The starting design is a 66-residue helical minibinder whose target is a response regulatory domain-containing protein.

Target sequence: MTDKIYILVAEDDADDRYLLETAFTEKGFKEKLTFVENGVELMDHLKRIHPGASSTEGPLPCFIMLDLNMPKKDGREVLKEIKEDPRYKKIPVIVFTTTKNEQEISRCYELGANTYVVKPVGFESLLQTIEDIRTYWFKTARRPQ

Starting design: NPSDELEAIYLKTKELAVEAVKKGSLKPALDYYLKNFEIIQQSPEWKSAIADVIFTAYERGLALLQ

The predicted pose of the binder on its target:
Amino acid sequence: MTDKIYILVAEDDADDRYLLETAFTEKGFKEKLTFVENGVELMDHLKRIHPGASSTEGPLPCFIMLDLNMPKKDGREVLKEIKEDPRYKKIPVIVFTTTKNEQEISRCYELGANTYVVKPVGFESLLQTIEDIRTYWFKTARRPQ
Amino acid sequence: NPSDELEAIYLKTKELAVEAVKKGSLKPALDYYLKNFEIIQQSPEWKSAIADVIFTAYERGLALLQ
């Protein structure tokens, strides 16, 4: 079990995962990124760390960065499942995805997303966006305990 | 001289970015960028040029996933 502050990132694209790690390294951010590659792995991770009949106890992630377009169980299904479950609904969920469709954005907020962020075009813009997300949730926002 | 070193870093990054498109992984290009980040960050112009090379490869990766 980790006692460390960490961010759970659901992202199936290896290059997107590498870019996120690069941004944290370049900015000197020390928070741990824990990756899952689909919605099934995400839900399995939450079940392992939250008390249940046979699960191992551990800290919940500080927040979840969630890409909507994932195999097996897509991010919209995962978002709904997290926010309907009293064990997990308090975990902030930041949707971080390429889709900028206004109906998708509205639907995600209706499902309980805390923030919807469209992946920007351009490397410097991507790095700045990742810094903004991290700074807000670790420096500005008060997260539930 | 720093300008020659930055140009060499740019050319190597471009080579790695081309390979990333072929192999489907940006990791070698990103690792090289981070290895050289201290000198890269000293020049905003070179940082922008090097970053554009990496992101061009990334954008092609996104197109393949769409």

All structures and effects described here come from computation, and none has been measured in the laboratory.

The binder sits on the target through its second and third helices. On helix 2, binder L26, K27, L30, Y33, L34 and F37 follow a target helix that presents D15, Y18, L19, T22, T25 and E26. On helix 3, binder K47 forms a salt bridge with target E26, A51 rests on target F123, F55 covers target V121, G122 and F123, and Y58 hydrogen-bonds to target D16. This design is the first running best, and each step edits the running best and is compared with it.

## Step 1: L34V and F55W

With L34V and F55W together, predicted binding is much stronger. Binder V34 touches target T22 and T25, as the leucine does. W55 keeps the contacts with target V121, G122 and F123 and extends to L126, while binder A51 newly meets target E124 and binder I54 meets target F123. The larger ring plausibly covers more nonpolar surface, although the effects of the two edits cannot be separated. Both are carried forward.

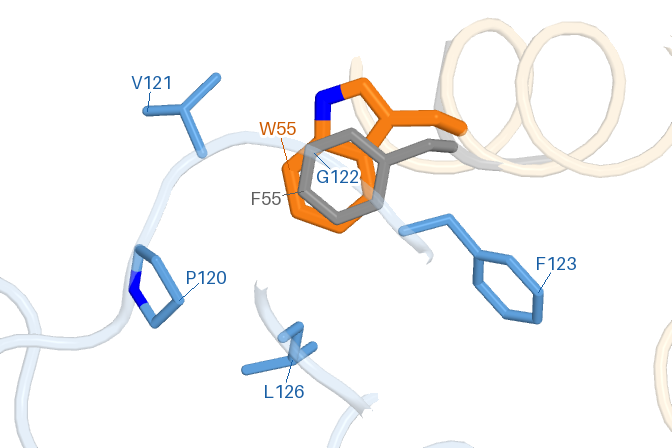
F55W is shown beside target P120, V121, G122, F123 and L126, with the old side chain gray, the new one orange and the target's residues blue. Here and below, any dashes link polar atoms that lie close in one sampled model; the description keeps to bonds found in a majority of the models.

## Step 2: T56R

T56R is predicted to impair binding greatly, and the edit is dropped. This helix 3 position neighbors binder W55, but neither threonine nor arginine makes a lasting contact with the target. The contacts do not explain the loss.

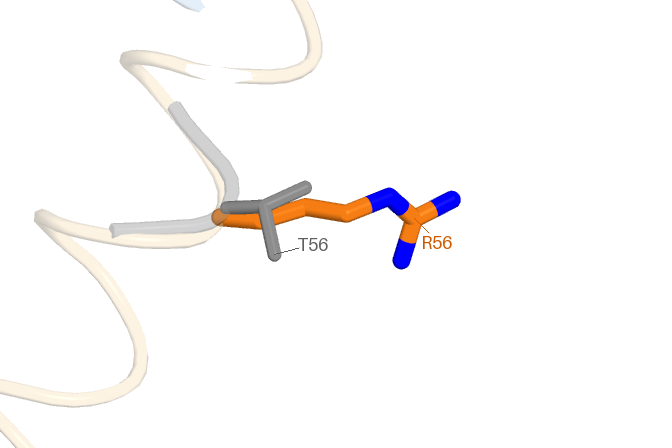
T56R is shown with no target residue near enough to draw.

## Step 3: K47N

Predicted binding is far weaker with K47N. The lysine on helix 3 pairs with target E26, whereas the variant cannot be placed reliably on the target. Asparagine is shorter and uncharged, so it probably lacks both the reach and the attraction needed to engage that carboxylate. K47 stays.

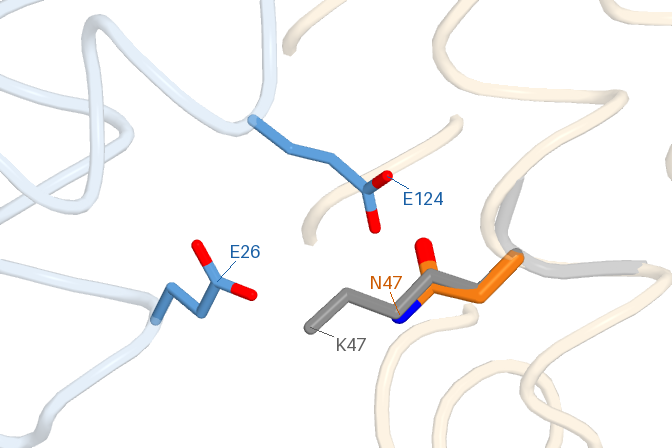
K47N is shown near target E26 and E124, with the variant laid onto the earlier design's pose.

## Step 4: L30F

L30F makes predicted binding much weaker. Binder L30 lies in the middle of the helix 2 contact face, against target Y18, L19, T22 and F123. With phenylalanine, the binder's position becomes uncertain. Both residues are hydrophobic, which suggests a problem of shape: a broad, rigid ring may not fit where leucine does. The leucine is retained.

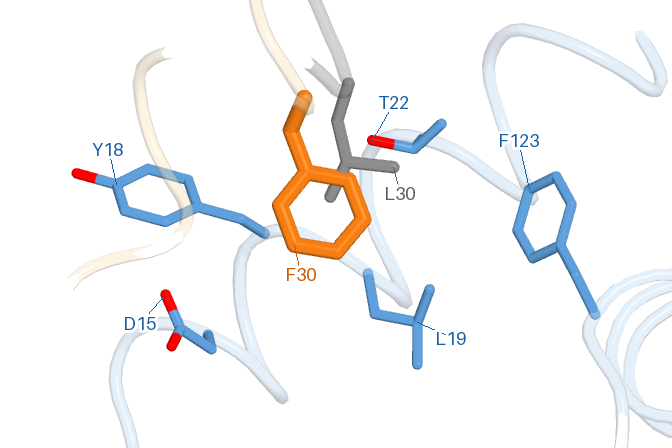
L30F is shown among target D15, Y18, L19, T22 and F123.

## Step 5: Y58P

Y58P is predicted to impair binding severely and is not kept. The tyrosine lies against target D15, D16 and L19 and hydrogen-bonds to D16, while the variant yields no dependable model of the complex. Proline offers neither the aromatic surface nor the hydroxyl, and it may also distort helix 3. Any of these could account for the result.

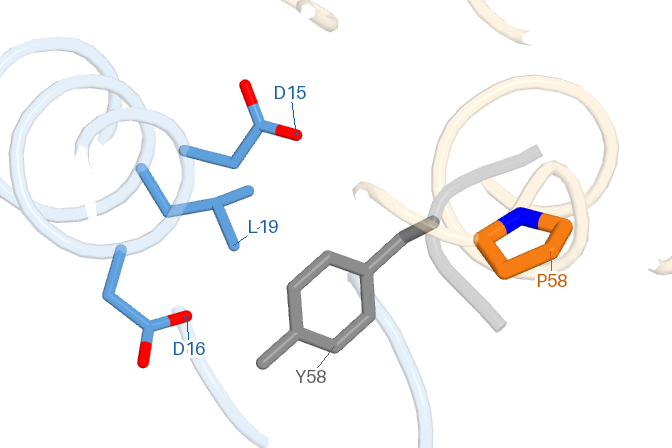
Y58P is overlaid on the earlier design's pose beside target D15, D16 and L19.

## Step 6: V34R and W55F

Combining V34R with W55F leaves predicted binding far weaker. In the running best, V34 meets target T22 and T25, and W55 spans target V121, G122, F123 and L126. The variant has no well-defined placement. Since the starting design docks with F55, a long, charged arginine against the two threonines is a reasonable suspect, but the smaller ring may contribute too. Neither edit is kept.

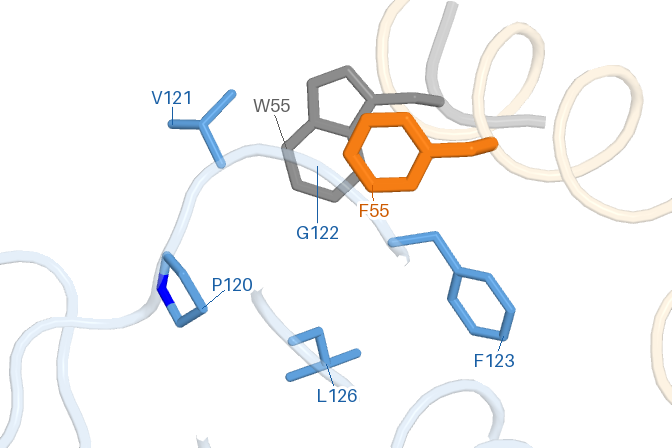
W55F is shown with target P120, V121, G122, F123 and L126.

## Step 7: L65R

L65R is predicted to improve binding greatly. Near the end of helix 3, the leucine only grazes target D13, whereas arginine forms salt bridges with target D13 and D15. Its length and positive charge appear well suited to this acidic edge of the site, where a nonpolar side chain has little to offer. R65 joins V34 and W55 in the running best.

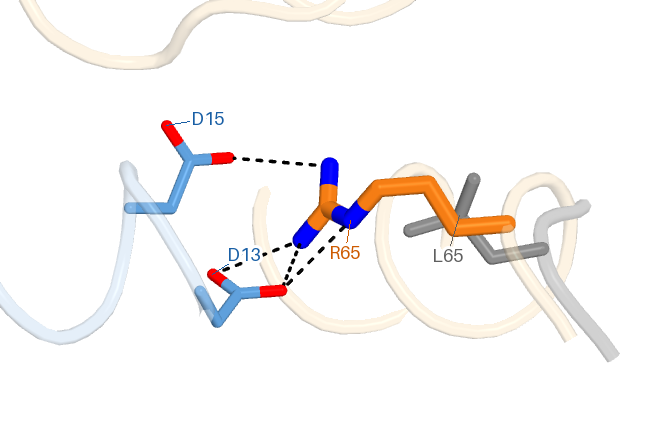
L65R is shown next to target D13 and D15.

## Step 8: S25E

With S25E, predicted binding is much weaker. The serine, in the loop before helix 2, makes only glancing contact with target D15 and Y18. Glutamate lies against Y18 and hydrogen-bonds to it, so the contacts alone do not account for the loss. One possibility is that negative charge near target D15 costs more than the new bond returns. S25 remains.

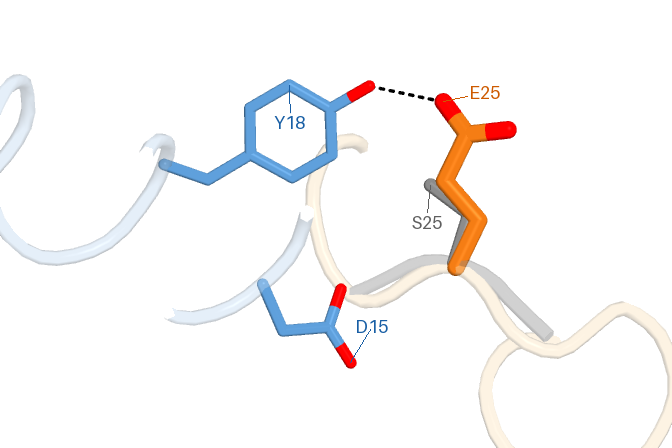
S25E is shown beside target D15 and Y18.

## Step 9: F37L

F37L is predicted to impair binding sharply. The phenylalanine on helix 2 rests against target E26, and with leucine the model no longer settles on a trustworthy arrangement. The smaller side chain may leave this end of the interface underpacked in the present sequence context. The running best is unchanged.

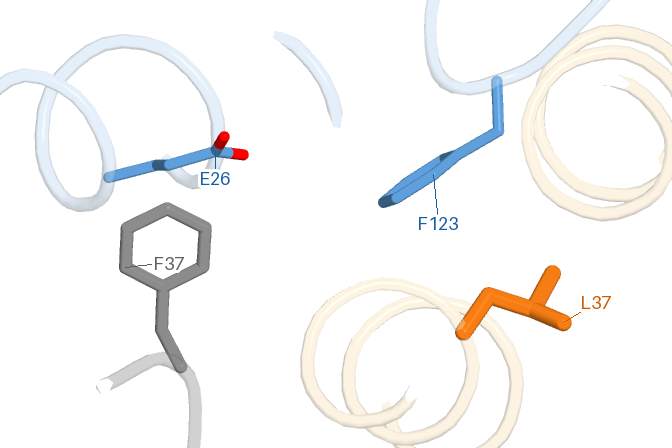
F37L is superimposed on the earlier design's pose near target E26 and F123.

## Step 10: V34L, F37L and A51T

Predicted binding is stronger with V34L, F37L and A51T together. Binder V34 by now touches only target T25, and the restored leucine reaches T22 as well. L37 keeps the contact with target E26, and T51 stays on target F123 but leaves E124. Elsewhere, binder Q41 gains a hydrogen bond to target E26 and W55 reaches target L19, while binder L30 and I54 lose touch with F123.

F37L is costly alone in step 9, so its effect appears to depend on its neighbors. The larger side chains at 34 and 51 may compensate for the lost bulk, though neither is tested separately. All three edits are carried forward.

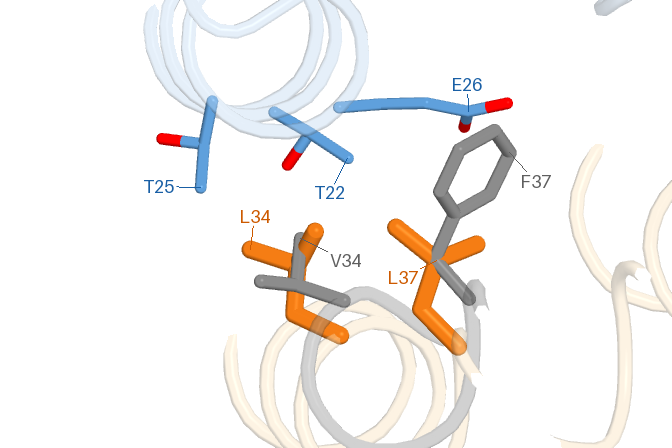
V34L and F37L are shown along target T22, T25 and E26.

## Step 11: W55N

W55N makes predicted binding weaker. Tryptophan contacts target L19, V121, G122, F123 and L126, linking both segments of the site. Asparagine retains packing only at G122 and adds a hydrogen bond to the F123 backbone, and the bond from binder Q41 to target E26 disappears. The new polar contact apparently cannot replace broad nonpolar coverage, and W55 stays.

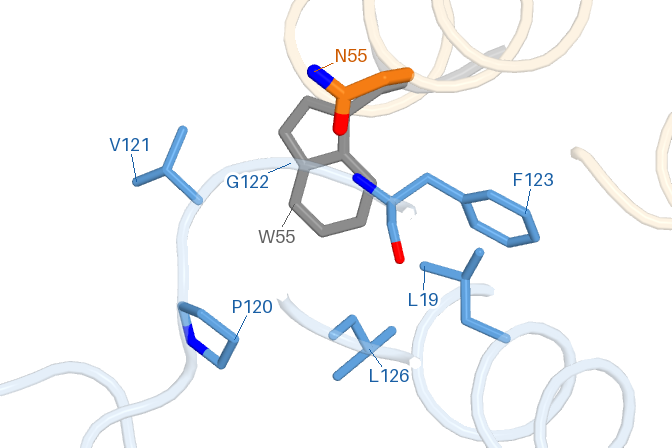
W55N is shown with target L19, P120, V121, G122, F123 and L126.

## Step 12: Y33D

Y33D is predicted to impair binding heavily and is discarded. From helix 2, the tyrosine lies against target T22, E26 and F123 and hydrogen-bonds to E26. Where the variant sits is unclear. Aspartate removes the ring and would put a negative charge near E26, so lost packing and repulsion are both plausible causes.

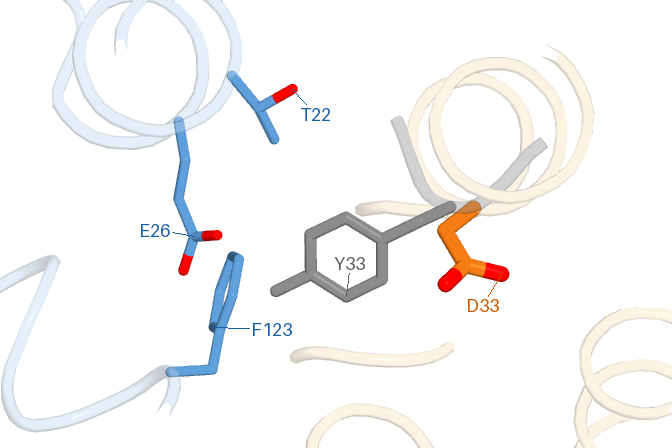
Y33D is laid onto the earlier design's pose beside target T22, E26 and F123.

## Step 13: L26P

Predicted binding is far weaker with L26P. At the start of helix 2, binder L26 touches target D15 and L19 and hydrogen-bonds to D15 through its backbone. Proline, which has no amide hydrogen to donate, keeps only the packing against D15. Binder D31 gains a hydrogen bond to target Y18, but Y33 loses target T22 and Q41 loses target E26. The missing backbone bond and L19 contact are likely causes, and L26 is kept.

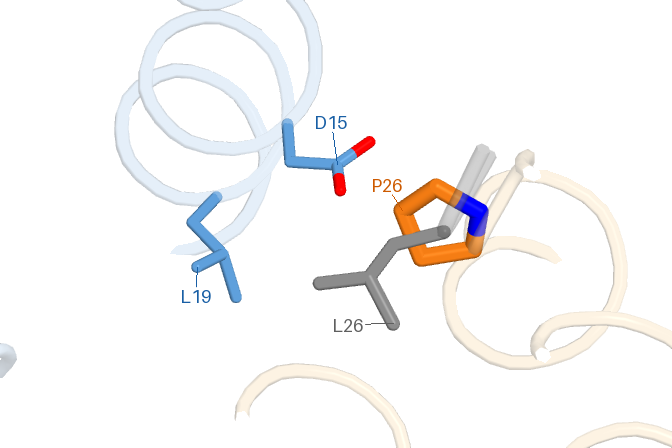
L26P is shown against target D15 and L19.

## Step 14: T56I

T56I leaves predicted binding about the same and is not adopted. Neither side chain engages the target consistently. The hydrogen bond between binder Q41 and target E26 is lost without evident cost, which suggests that it contributes little. Isoleucine is tolerated here, unlike arginine in step 2, for reasons the contacts do not reveal.

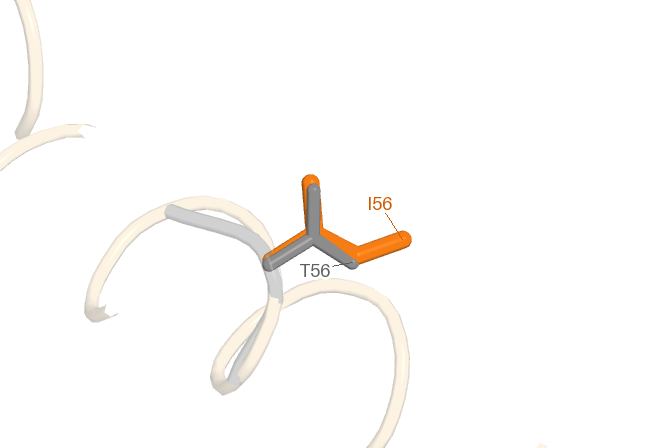
T56I is shown without target residues, as none lies close enough.

## Step 15: T51L

With T51L, predicted binding is essentially unchanged. Leucine keeps the threonine's contact with target F123 and adds E124, while binder W55 loses target L126. The gain and loss may offset each other, or both may be minor. The running best keeps T51.

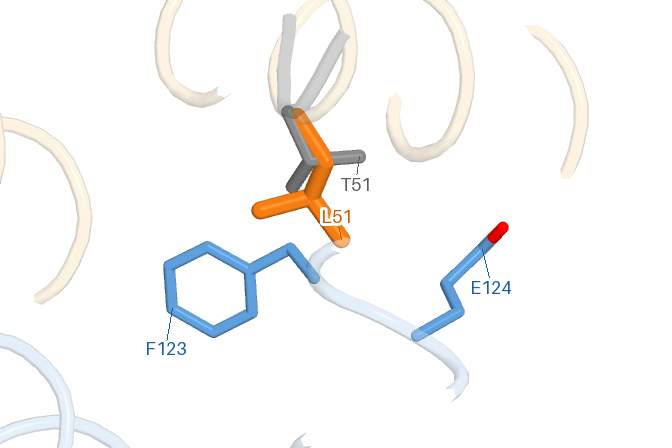
T51L is shown next to target F123 and E124.

## Step 16: D31E

D31E has no appreciable effect on predicted binding. Neither acid at this helix 2 position holds a contact with the target, so lengthening the side chain while preserving its charge presumably changes little at the interface. D31 remains.

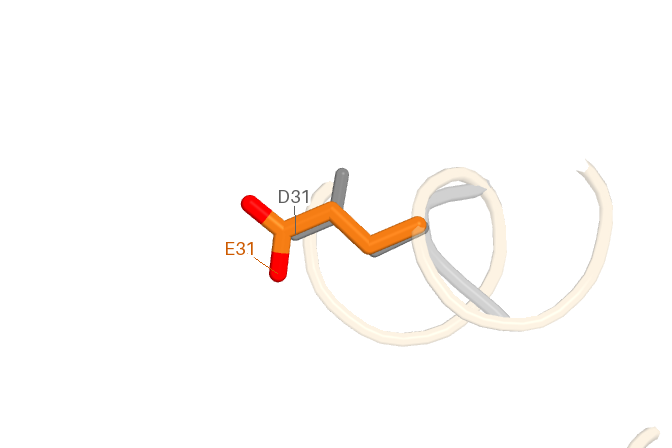
D31E is shown with no target residue in drawing range.

## Step 17: L26V, L30K and E59Q

Together, L26V, L30K and E59Q are predicted to impair binding greatly. In the running best, L26 engages target D15 and L19, L30 lies on target Y18, L19 and T22, and E59 merely brushes target V121. The variant cannot be docked with confidence. Burying a lysine's charge at position 30 is a plausible cause, and valine may fit less well at 26, but no edit is isolated. All are dropped.

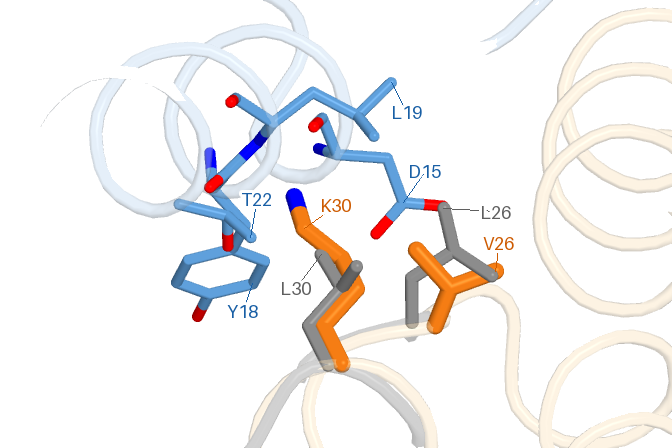
L30K and L26V are overlaid on the earlier design's pose near target D15, Y18, L19 and T22.

## Step 18: L30F, L37H and K47E

L30F, L37H and K47E make predicted binding much weaker. F30 retains the leucine's contacts with target Y18, L19 and T22, and H37 stays against target E26 and adds a hydrogen bond. E47, however, replaces the salt bridge to E26 with a like charge. Binder L26 also loses target L19, Q41 loses target E26, and W55 loses target L126. Repulsion probably contributes, but L30F is already costly alone in step 4, so the cause may be shared. None is kept.

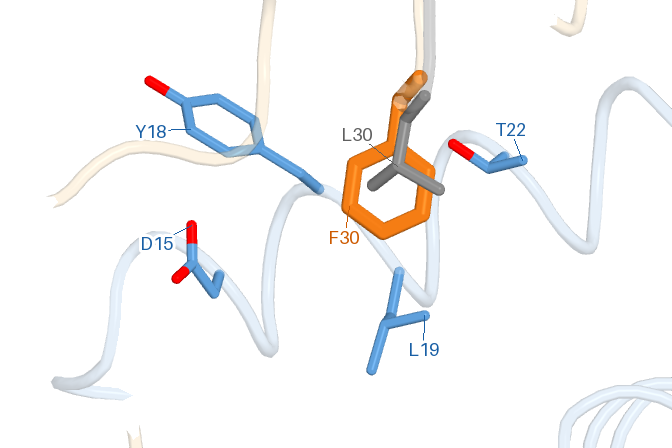
L30F is shown with target D15, Y18, L19 and T22.

## Step 19: L26Y, K47R and W55T

Predicted binding is far weaker with L26Y, K47R and W55T. Y26 preserves the interactions with target D15 but loses L19, while R47 forms salt bridges with target E124 as well as E26. T55 trades the tryptophan's broad coverage for contact with target G122 and a hydrogen bond to the F123 backbone. Binder D31 picks up target Y18 and E59 picks up target V121, but binder L30, Q41 and Y58 lose target T22, E26 and D15, respectively.

As in step 11, lost nonpolar packing seems to outweigh new polar contacts, though the edits cannot be judged individually. The running best stands.

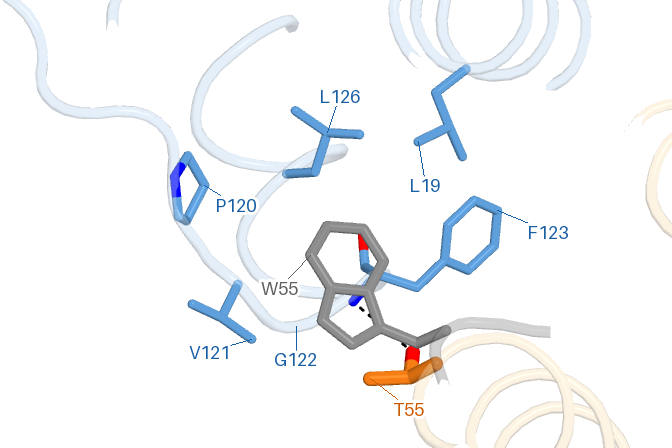
W55T is shown among target L19, P120, V121, G122, F123 and L126.

## The best design and what the target wants

The best design overall comes from step 10. It differs from the start by F37L, A51T, F55W and L65R, its predicted binding is much stronger, and its interface is modelled with confidence.

Final design: NPSDELEAIYLKTKELAVEAVKKGSLKPALDYYLKNLEIIQQSPEWKSAITDVIWTAYERGLALRQ

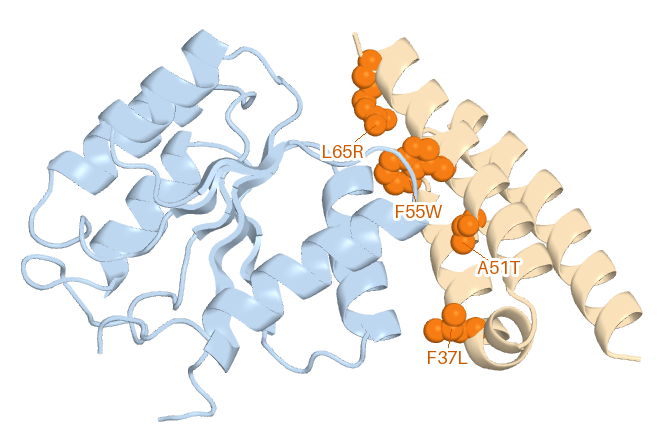
The whole final complex is shown with the target pale blue, the binder pale orange and the side chains that differ from the start as orange spheres.

The predictions favor a well-fitted nonpolar center over target Y18, L19, T22 and F123. On the binder, that means leucine at 26 and 30, with the backbone at 26 free to bond to target D15, and a large aromatic side chain at 55, preferably tryptophan. Tyrosines at 33 and 58 combine packing with hydrogen bonds to target E26 and D16, respectively. Binder L34, L37 and T51 are favored as a set and are best treated together.

At the acidic ends of the site, the predictions favor long, positive side chains: binder K47 for target E26, and binder R65 for target D13 and D15. They disfavor variants with acids at binder positions 25, 33 or 47, proline at 26 or 58, phenylalanine or lysine at 30, or small polar residues at 47 or 55. Arginine at 56 is also disfavored, so positive charge appears most useful where it has an acidic partner. An extra hydrogen bond is not expected to make up for lost nonpolar packing or a mismatched charge.